# A nanobody against the enamine deaminase RidA

The nanobody covers a surface of RidA, an enamine deaminase from Alphaproteobacteria, that is made mostly of loops rich in acidic residues. Beside these loops lie a short stretch of helix and a hydrophobic piece of strand.

Target sequence: MGGNMPTRFFDPKNVSTRSIPYSHGVQVEASSTLLFMSGQVGRGLPHGEILPDFEGQMRQTYANIESVLKDANMTLTNLVKITTYLTDRSNLEAMREIRKEILGDHKPAHTLVIVAGLAFEEYLIEVDCVAAI

Starting nanobody: QVQLQESGGGLVQPGGSLRLSCAASGFTEPISVMGWVRQAPGEGREWVSAIFTRSGSTYYADSVKGRFTIARDNVKNTLYLLMDSLKSDDTAVYYCARRARVDRATLSRKMYWGQGTQVTVSS

Predicted starting complex, target first:
């Protein structure tokens, strides 16, 4: 098997690691192909229909992310950094549960913030990603 | 005191039609979503249809597209669900629901629910 060094997912010894669903660091070799994605939201294709509930929007958001990854010949396991924007703090627990379902044991670096709003009031979530292979 | 009151449920034959109504009163805060959520026995709640109030955009679950129509009357402050071509799978309690705009102090959006109206489709 030809051999780039694998992308390194790691946590330093002096940083909390209590059951976290992400890695503190992800180191990508210079020879990797990087994919920078536009933020994705819970609008379905082809007509851009927005789903009314948080779970619906989050699952559609990740379906859109997978579509972008597929066009780059990547999968969710190639995600190295995820930034999640929520507009409703009450969705934190649901977000964590659904992310675990979608990503399984894959732990990219992750930033999560609650923001005052997204481009349209209907958006409950937006996810920005970087991937590498 | 905020109130959502559903009406128009009942027993109907397959292929039949119903119109659900939801009268709203006492709301002083802005609402971002108005819609209908159903719950069949032993199942979770499912959004059937919704209106996003600012844009006017609508949502329909795949299971009801082409058969159900959501509409609102802002003068009467009433939301409707017109249900055509009803099937036994549409049997559920139907709740009127509203979601408020984000409360900047809590960074959350309050949900409001009606009491529900039973729809039963059986031959």
């Amino acid at each position: 098997m030809g051999g780039n060094m694998p992308t390194r997912f790691f946590d330093p010894k002096n940083v909390s690691t209590r059951s976290i669903p992400y890695s503190h660091g992800v180191q990508v070799e210079a020879s990797s192909t990087l994919l920078f994605m536009s933020g994705q939201v819970g609008r379905g294709l082809p007509h851009g229909e927005i789903l009314p509930d948080f779970e619906g929007q989050m699952r559609q958001t990740y379906a859109n992310i997978e579509s972008v990854l597929k066009d780059a010949n990547m999968t969710l396991t190639n995600l190295v950094k995820i930034t999640t924007y929520l507009t409703d703090r009450s969705n934190l627990e649901a977000m964590r549960e659904i992310r675990k379902e979608i990503l399984g044991d894959h732990k990219p670096a992750h930033t999560l913030v609650i923001v005052a709003g997204l481009a349209f009031e209907e958006y409950l979530i937006e996810v920005d990603c970087v991937a590498a292979i | 005191q905020v109130q959502l009151q559903e009406s128009g449920g009942g027993l109907v034959q397959p292929g039949g039609s119903l119109r659900l109504s939801c009268a709203a009163s006492g709301f002083t805060e802005p609402i971002s979503v108005m819609g209908w959520v159903r719950q069949a026995p032993g199942e979770g709640r499912e959004w059937v249809s919704a209106i996003f109030t600012r844009s006017g955009s609508t949502y329909y679950a795949d299971s009801v597209k082409g058969r159900f129509t959501i509409a609102r009357d802002n003068v009467k402050n009433t939301l409707y669900l017109l249900m055509d071509s009803l099937k036994s799978d549409d049997t559920a309690v139907y709740y009127c629901a509203r979601r408020a705009r984000v409360d900047r102090a809590t960074l959350s959006r309050k949900m409001y629910w009606g009491q529900g109206t039973q729809v039963t489709v059986s031959s």

All structures and outcomes are computed rather than measured, with each swap judged by how a structure predictor scores the interface. Residues are numbered sequentially along each chain, without an antibody numbering scheme. Each mutant is made from, and compared with, the best design so far, called the template.

## CDR3 and the target's acidic loops

Glycine in place of the binder's Leu107, with arginine in place of Ser108, is inferior by the score. In the template, Leu107 of CDR3 forms a backbone-to-backbone hydrogen bond with target Arg89 and rests against that residue and Ile114, while Ser108 only grazes the target. The mutant cannot be placed reliably, and the effects of the two swaps cannot be separated.

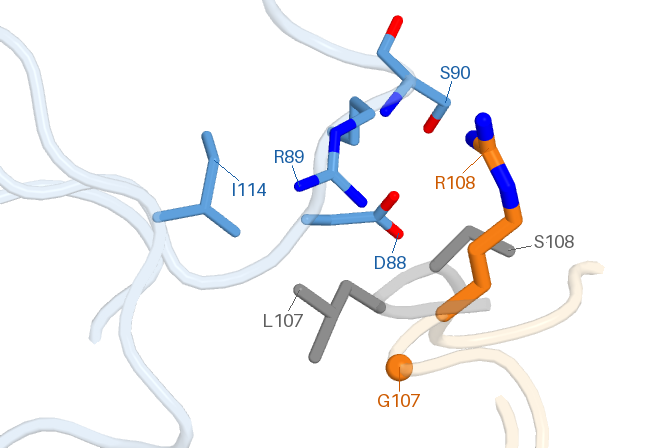
Glycine in place of Leu107 and arginine in place of Ser108, with old side chains gray, new ones orange and target Asp88, Arg89, Ser90 and Ile114 blue. Dashes in these pictures mark polar contacts in a single prediction; the description keeps to bonds found in a majority of the models.

Lysine in place of Arg54, together with serine in place of Arg101, is expected to help. Both arginines form salt bridges with target Glu121. In the mutant, Lys54 of CDR2 lies against that glutamate and Ser101 of CDR3 hydrogen-bonds to it. Elsewhere, binder Ser32 now meets Glu121, Val102 reaches target Ala116, and Thr106 gains a backbone hydrogen bond to target Arg89. Less bulk around the glutamate may let the loops settle closer, though neither swap can be credited alone. This mutant becomes the template.

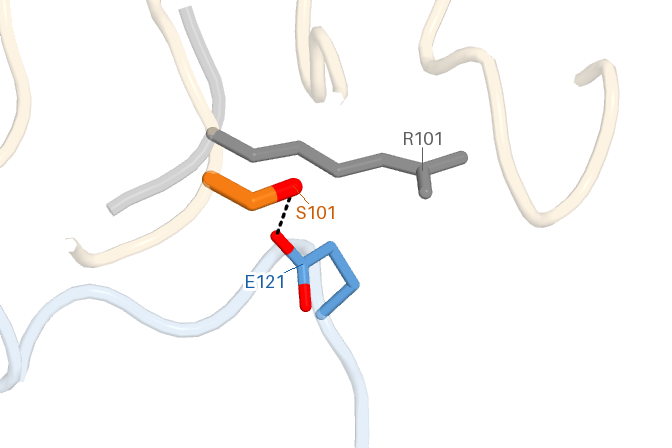
Serine in place of Arg101, beside target Glu121.

With lysine in place of Arg109, the mutant is far inferior by the score. This CDR3 arginine hydrogen-bonds to target Thr87, Asp88 and the backbone of Glu121, forms a salt bridge with Glu121 and leans on Leu124. No dependable pose emerges with lysine. Charge alone appears insufficient, probably because an amine cannot reproduce the spread of hydrogen bonds from arginine's flat guanidinium group.

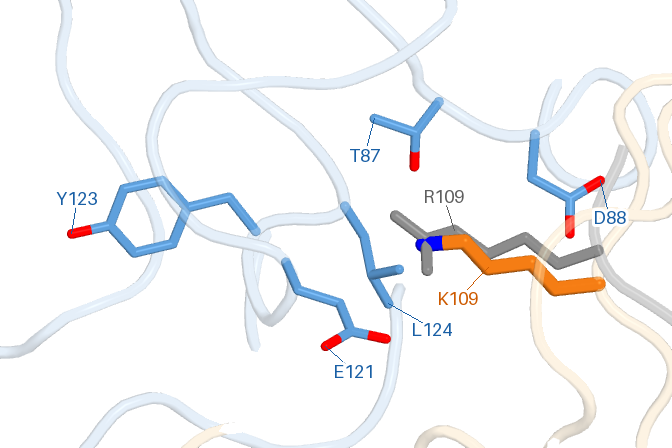
Lysine in place of Arg109, among target Thr87, Asp88, Glu121, Tyr123 and Leu124.

Tryptophan in place of Leu107 is expected to hurt badly. The template's leucine sits against target Ile114 and Ala116, whereas the mutant's position on the target is uncertain. Both side chains are hydrophobic, so the indole ring may simply be too large for this patch.

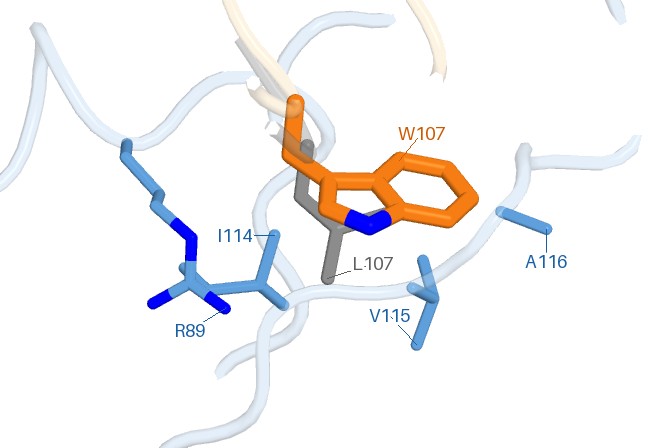
Tryptophan in place of Leu107, near target Arg89, Ile114, Val115 and Ala116.

Arginine in place of Ser32 and glycine in place of Ser108 give a much inferior score. Ser32 of CDR1 touches target Glu121 in the template, and Ser108 skims Asp88, Arg89 and Ser90. The mutant has no trustworthy pose. Arginine might crowd the glutamate, or glycine might loosen CDR3.

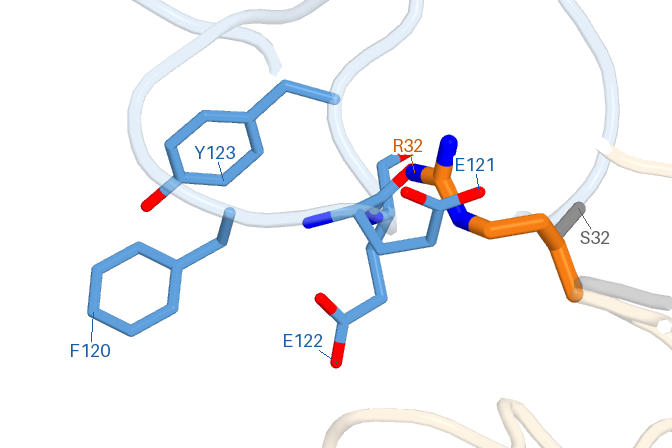
Arginine in place of Ser32, laid onto the template's pose, with target Phe120, Glu121, Glu122 and Tyr123.

Threonine in place of Ser108 is superior by the score. Like serine, it only brushes target Asp88, Arg89 and Ser90. The gains are nearby: binder Val102 meets target Thr87, and Arg109 adds a hydrogen bond to the backbone of target Tyr123. Threonine's branched side chain restricts the backbone, which may steady the loop for its neighbours. The swap is carried into the template.

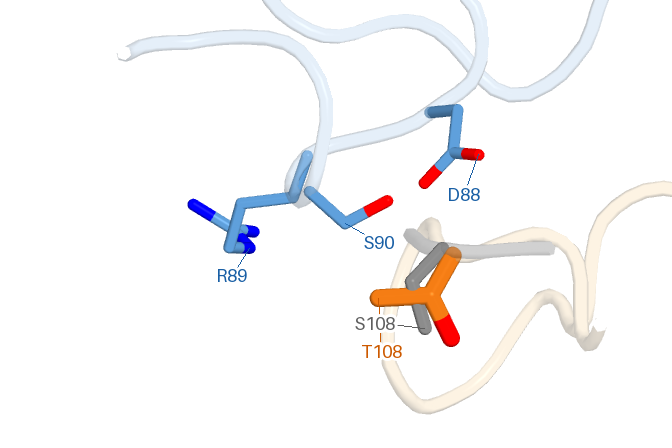
Threonine in place of Ser108, alongside target Asp88, Arg89 and Ser90.

## CDR2 and the CDR3 stretch beside the target helix

Isoleucine in place of Tyr59 is expected to hurt. The CDR2 tyrosine lies against target Leu51 and Pro52. Isoleucine keeps Pro52 but trades Leu51 for Glu49, and binder Ala50 also comes to touch the proline. A broad aromatic ring plausibly covers leucine and proline better, and a hydrocarbon side chain is a poor partner for a glutamate.

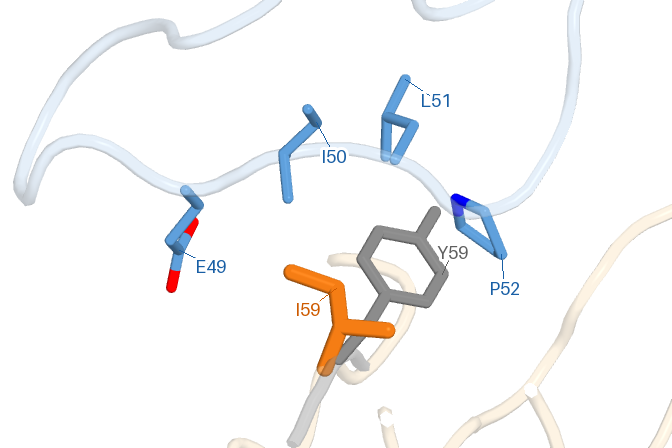
Isoleucine in place of Tyr59, facing target Glu49, Ile50, Leu51 and Pro52.

A mutant with glycine in place of Leu107 and serine in place of Thr108 is far inferior by the score. It lacks the side chain that covers target Ile114 and Ala116, and its placement is unresolved. Serine also undoes the earlier gain at position 108, so both swaps probably contribute.

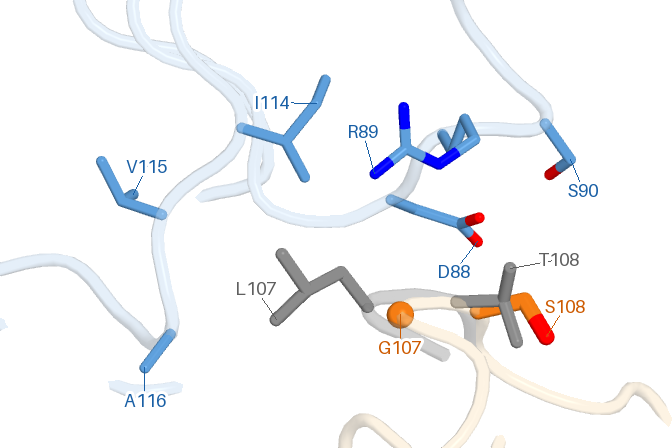
Glycine in place of Leu107 and serine in place of Thr108, with target Asp88 to Ser90 and Ile114 to Ala116.

Glycine in place of Ser55, paired with serine in place of Thr108, is expected to hurt greatly. The hydrogen bond from Ser55 of CDR2 to target Glu122 disappears, as do the contacts with target Thr87 and Tyr123 that arrived with Thr108. The drop is larger than the serine-threonine difference alone would suggest, hinting that Ser55 matters too.

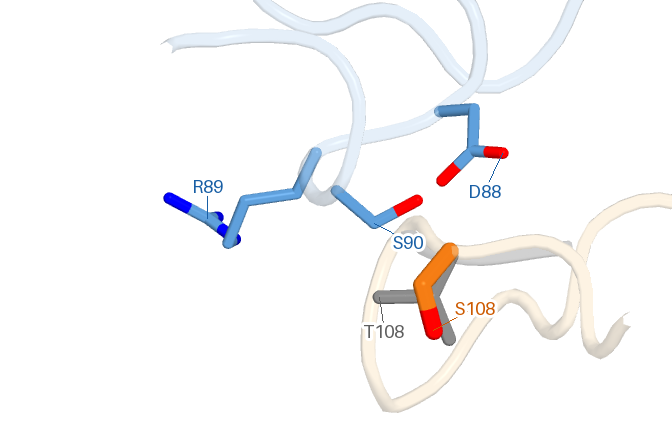
Serine in place of Thr108, next to target Asp88, Arg89 and Ser90.

Arginine in place of both Lys54 and Ala105 leaves the score about level, and the template stays. Arg54 rests against target Glu121 as lysine does, without regaining its original salt bridge. Position 105 in CDR3 makes no lasting contact with either side chain, so the added charge seems to find no partner.

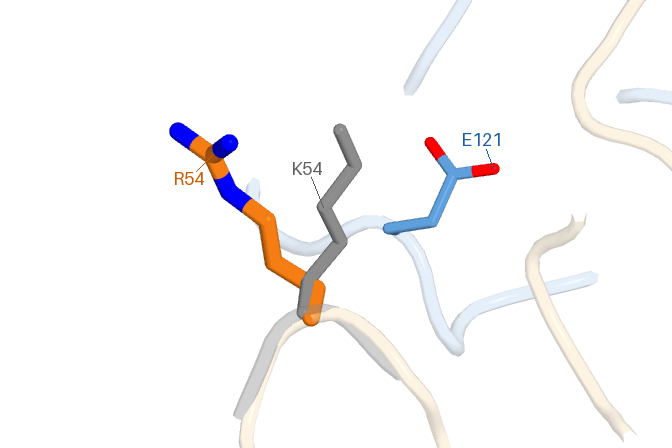
Arginine in place of Lys54, beside target Glu121.

Leucine in place of Val33, combined with glycine in place of Leu107, is markedly inferior by the score. Leu33 of CDR1 reaches target Pro52, which valine does not. Gly107 keeps the backbone bond to target Arg89 but loses Ile114 and Ala116. Binder Phe52 also parts from Pro52, and Val102 from target Thr87 and Ala116. Every mutant carrying Gly107 fares poorly, which suggests that leucine's side chain matters, although glycine is never tested alone.

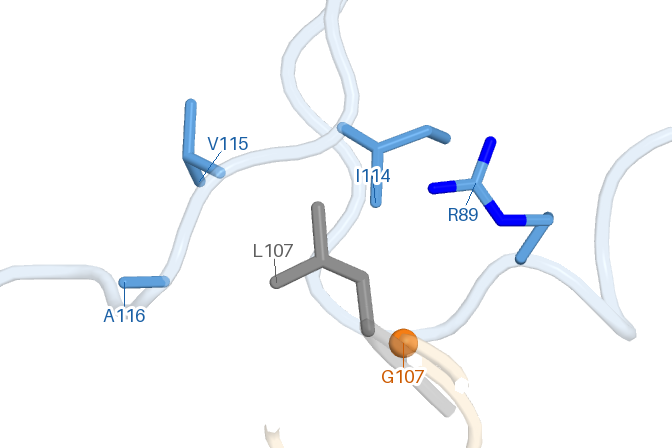
Glycine in place of Leu107, near target Arg89, Ile114, Val115 and Ala116.

## The polar side chains of CDR3

Tyrosine in place of Arg99 and asparagine in place of Arg109 are together expected to hurt severely. Arg99 links two target loops, hydrogen-bonding to the backbone of Pro52 and lying against Leu124, while Arg109 ties Thr87 and Asp88 to Glu121 and Tyr123. The mutant yields no credible pose. It removes two positive charges facing an acidic surface, and either swap could be responsible.

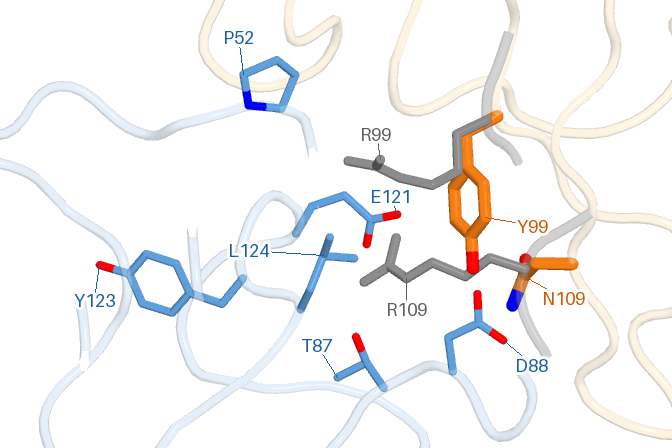
Asparagine in place of Arg109 and tyrosine in place of Arg99, laid onto the template's pose, with target Pro52, Thr87, Asp88, Glu121, Tyr123 and Leu124.

Glutamine in place of Thr106 gives an inferior score. The backbone hydrogen bond to target Arg89 survives, but binder Val102 loses touch with target Thr87. Contacts at position 106 do not explain the result, though threonine may help to shape the loop.

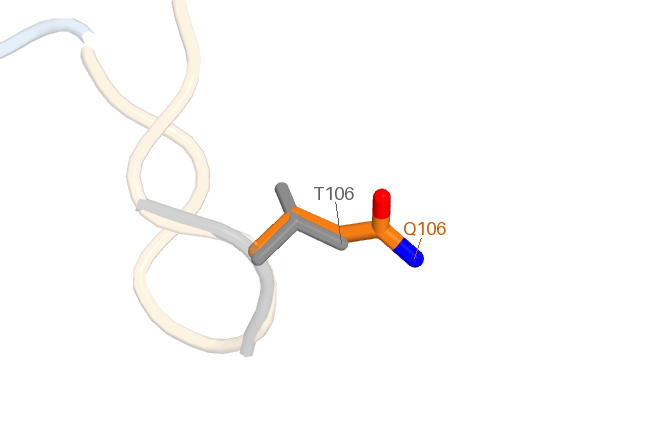
Glutamine in place of Thr106, with no target residue near enough to be drawn.

With tryptophan in place of Arg99 and asparagine in place of Ser101, the design is far inferior by the score. The replaced residues hydrogen-bond to target Pro52 and Glu121 respectively, and the mutant's pose is too uncertain to show new contacts. Added bulk or lost charge could be the cause, but neither swap is isolated.

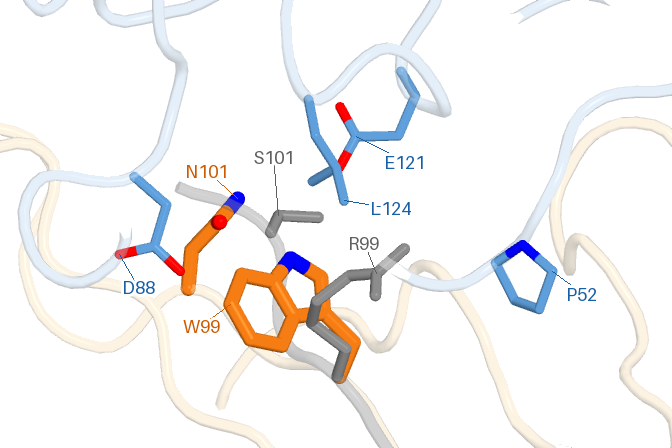
Tryptophan in place of Arg99 and asparagine in place of Ser101, laid onto the template's pose, with target Pro52, Asp88, Glu121 and Leu124.

Glutamate in place of Thr106, along with serine in place of Arg109, is expected to hurt a great deal. Glu106 keeps the backbone bond to target Arg89, but Ser109 bonds only to Asp88. The nanobody shifts, taking Ser32 and Ser101 away from target Glu121 and Val102 away from Thr87. Serine is probably too short to span the two target loops, and an added negative charge may also be unwelcome.

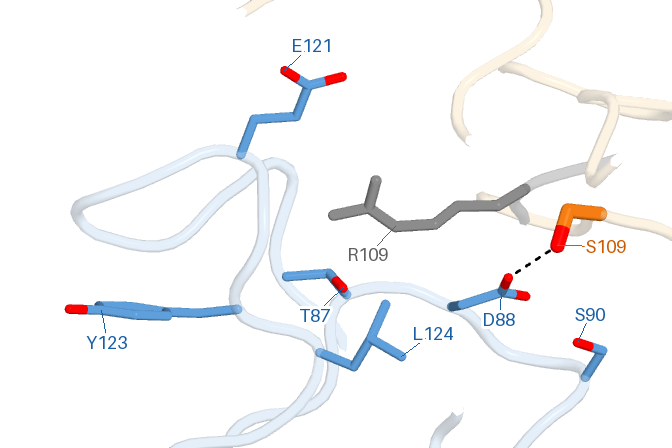
Serine in place of Arg109, among target Thr87, Asp88, Ser90, Glu121, Tyr123 and Leu124.

## The whole interface

The best design carries lysine in place of Arg54, serine in place of Arg101 and threonine in place of Ser108. It is far superior to the start by the score, and its interface is predicted with moderate confidence.

Its sequence: QVQLQESGGGLVQPGGSLRLSCAASGFTEPISVMGWVRQAPGEGREWVSAIFTKSGSTYYADSVKGRFTIARDNVKNTLYLLMDSLKSDDTAVYYCARRASVDRATLTRKMYWGQGTQVTVSS

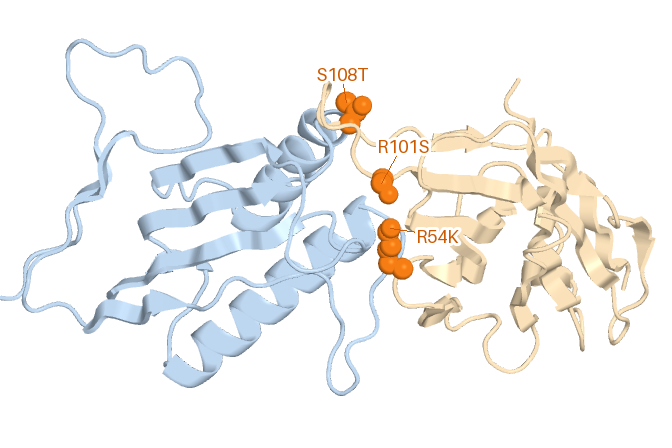
The final complex, with the target pale blue, the nanobody pale orange and side chains that differ from the start as orange spheres.

The predictions favor a binder anchored through CDR3, with arginine at 109 to link the target's acidic loops and a medium-sized hydrophobic residue, leucine, at 107 against target Ile114 and Ala116. They prefer threonine at 106 and 108, apparently for loop shape, and tyrosine at 59 over target Leu51 and Pro52. Paired swaps give less direct support for arginine at 99 and small polar serines at 32, 55 and 101, while position 54 seems to accept lysine or arginine.

They disfavor replacing Arg109, even with lysine, putting glycine or tryptophan at 107, and crowding target Glu121 with large side chains. On this acidic surface, well-placed hydrogen bonds and a close fit are expected to help more than extra positive charge.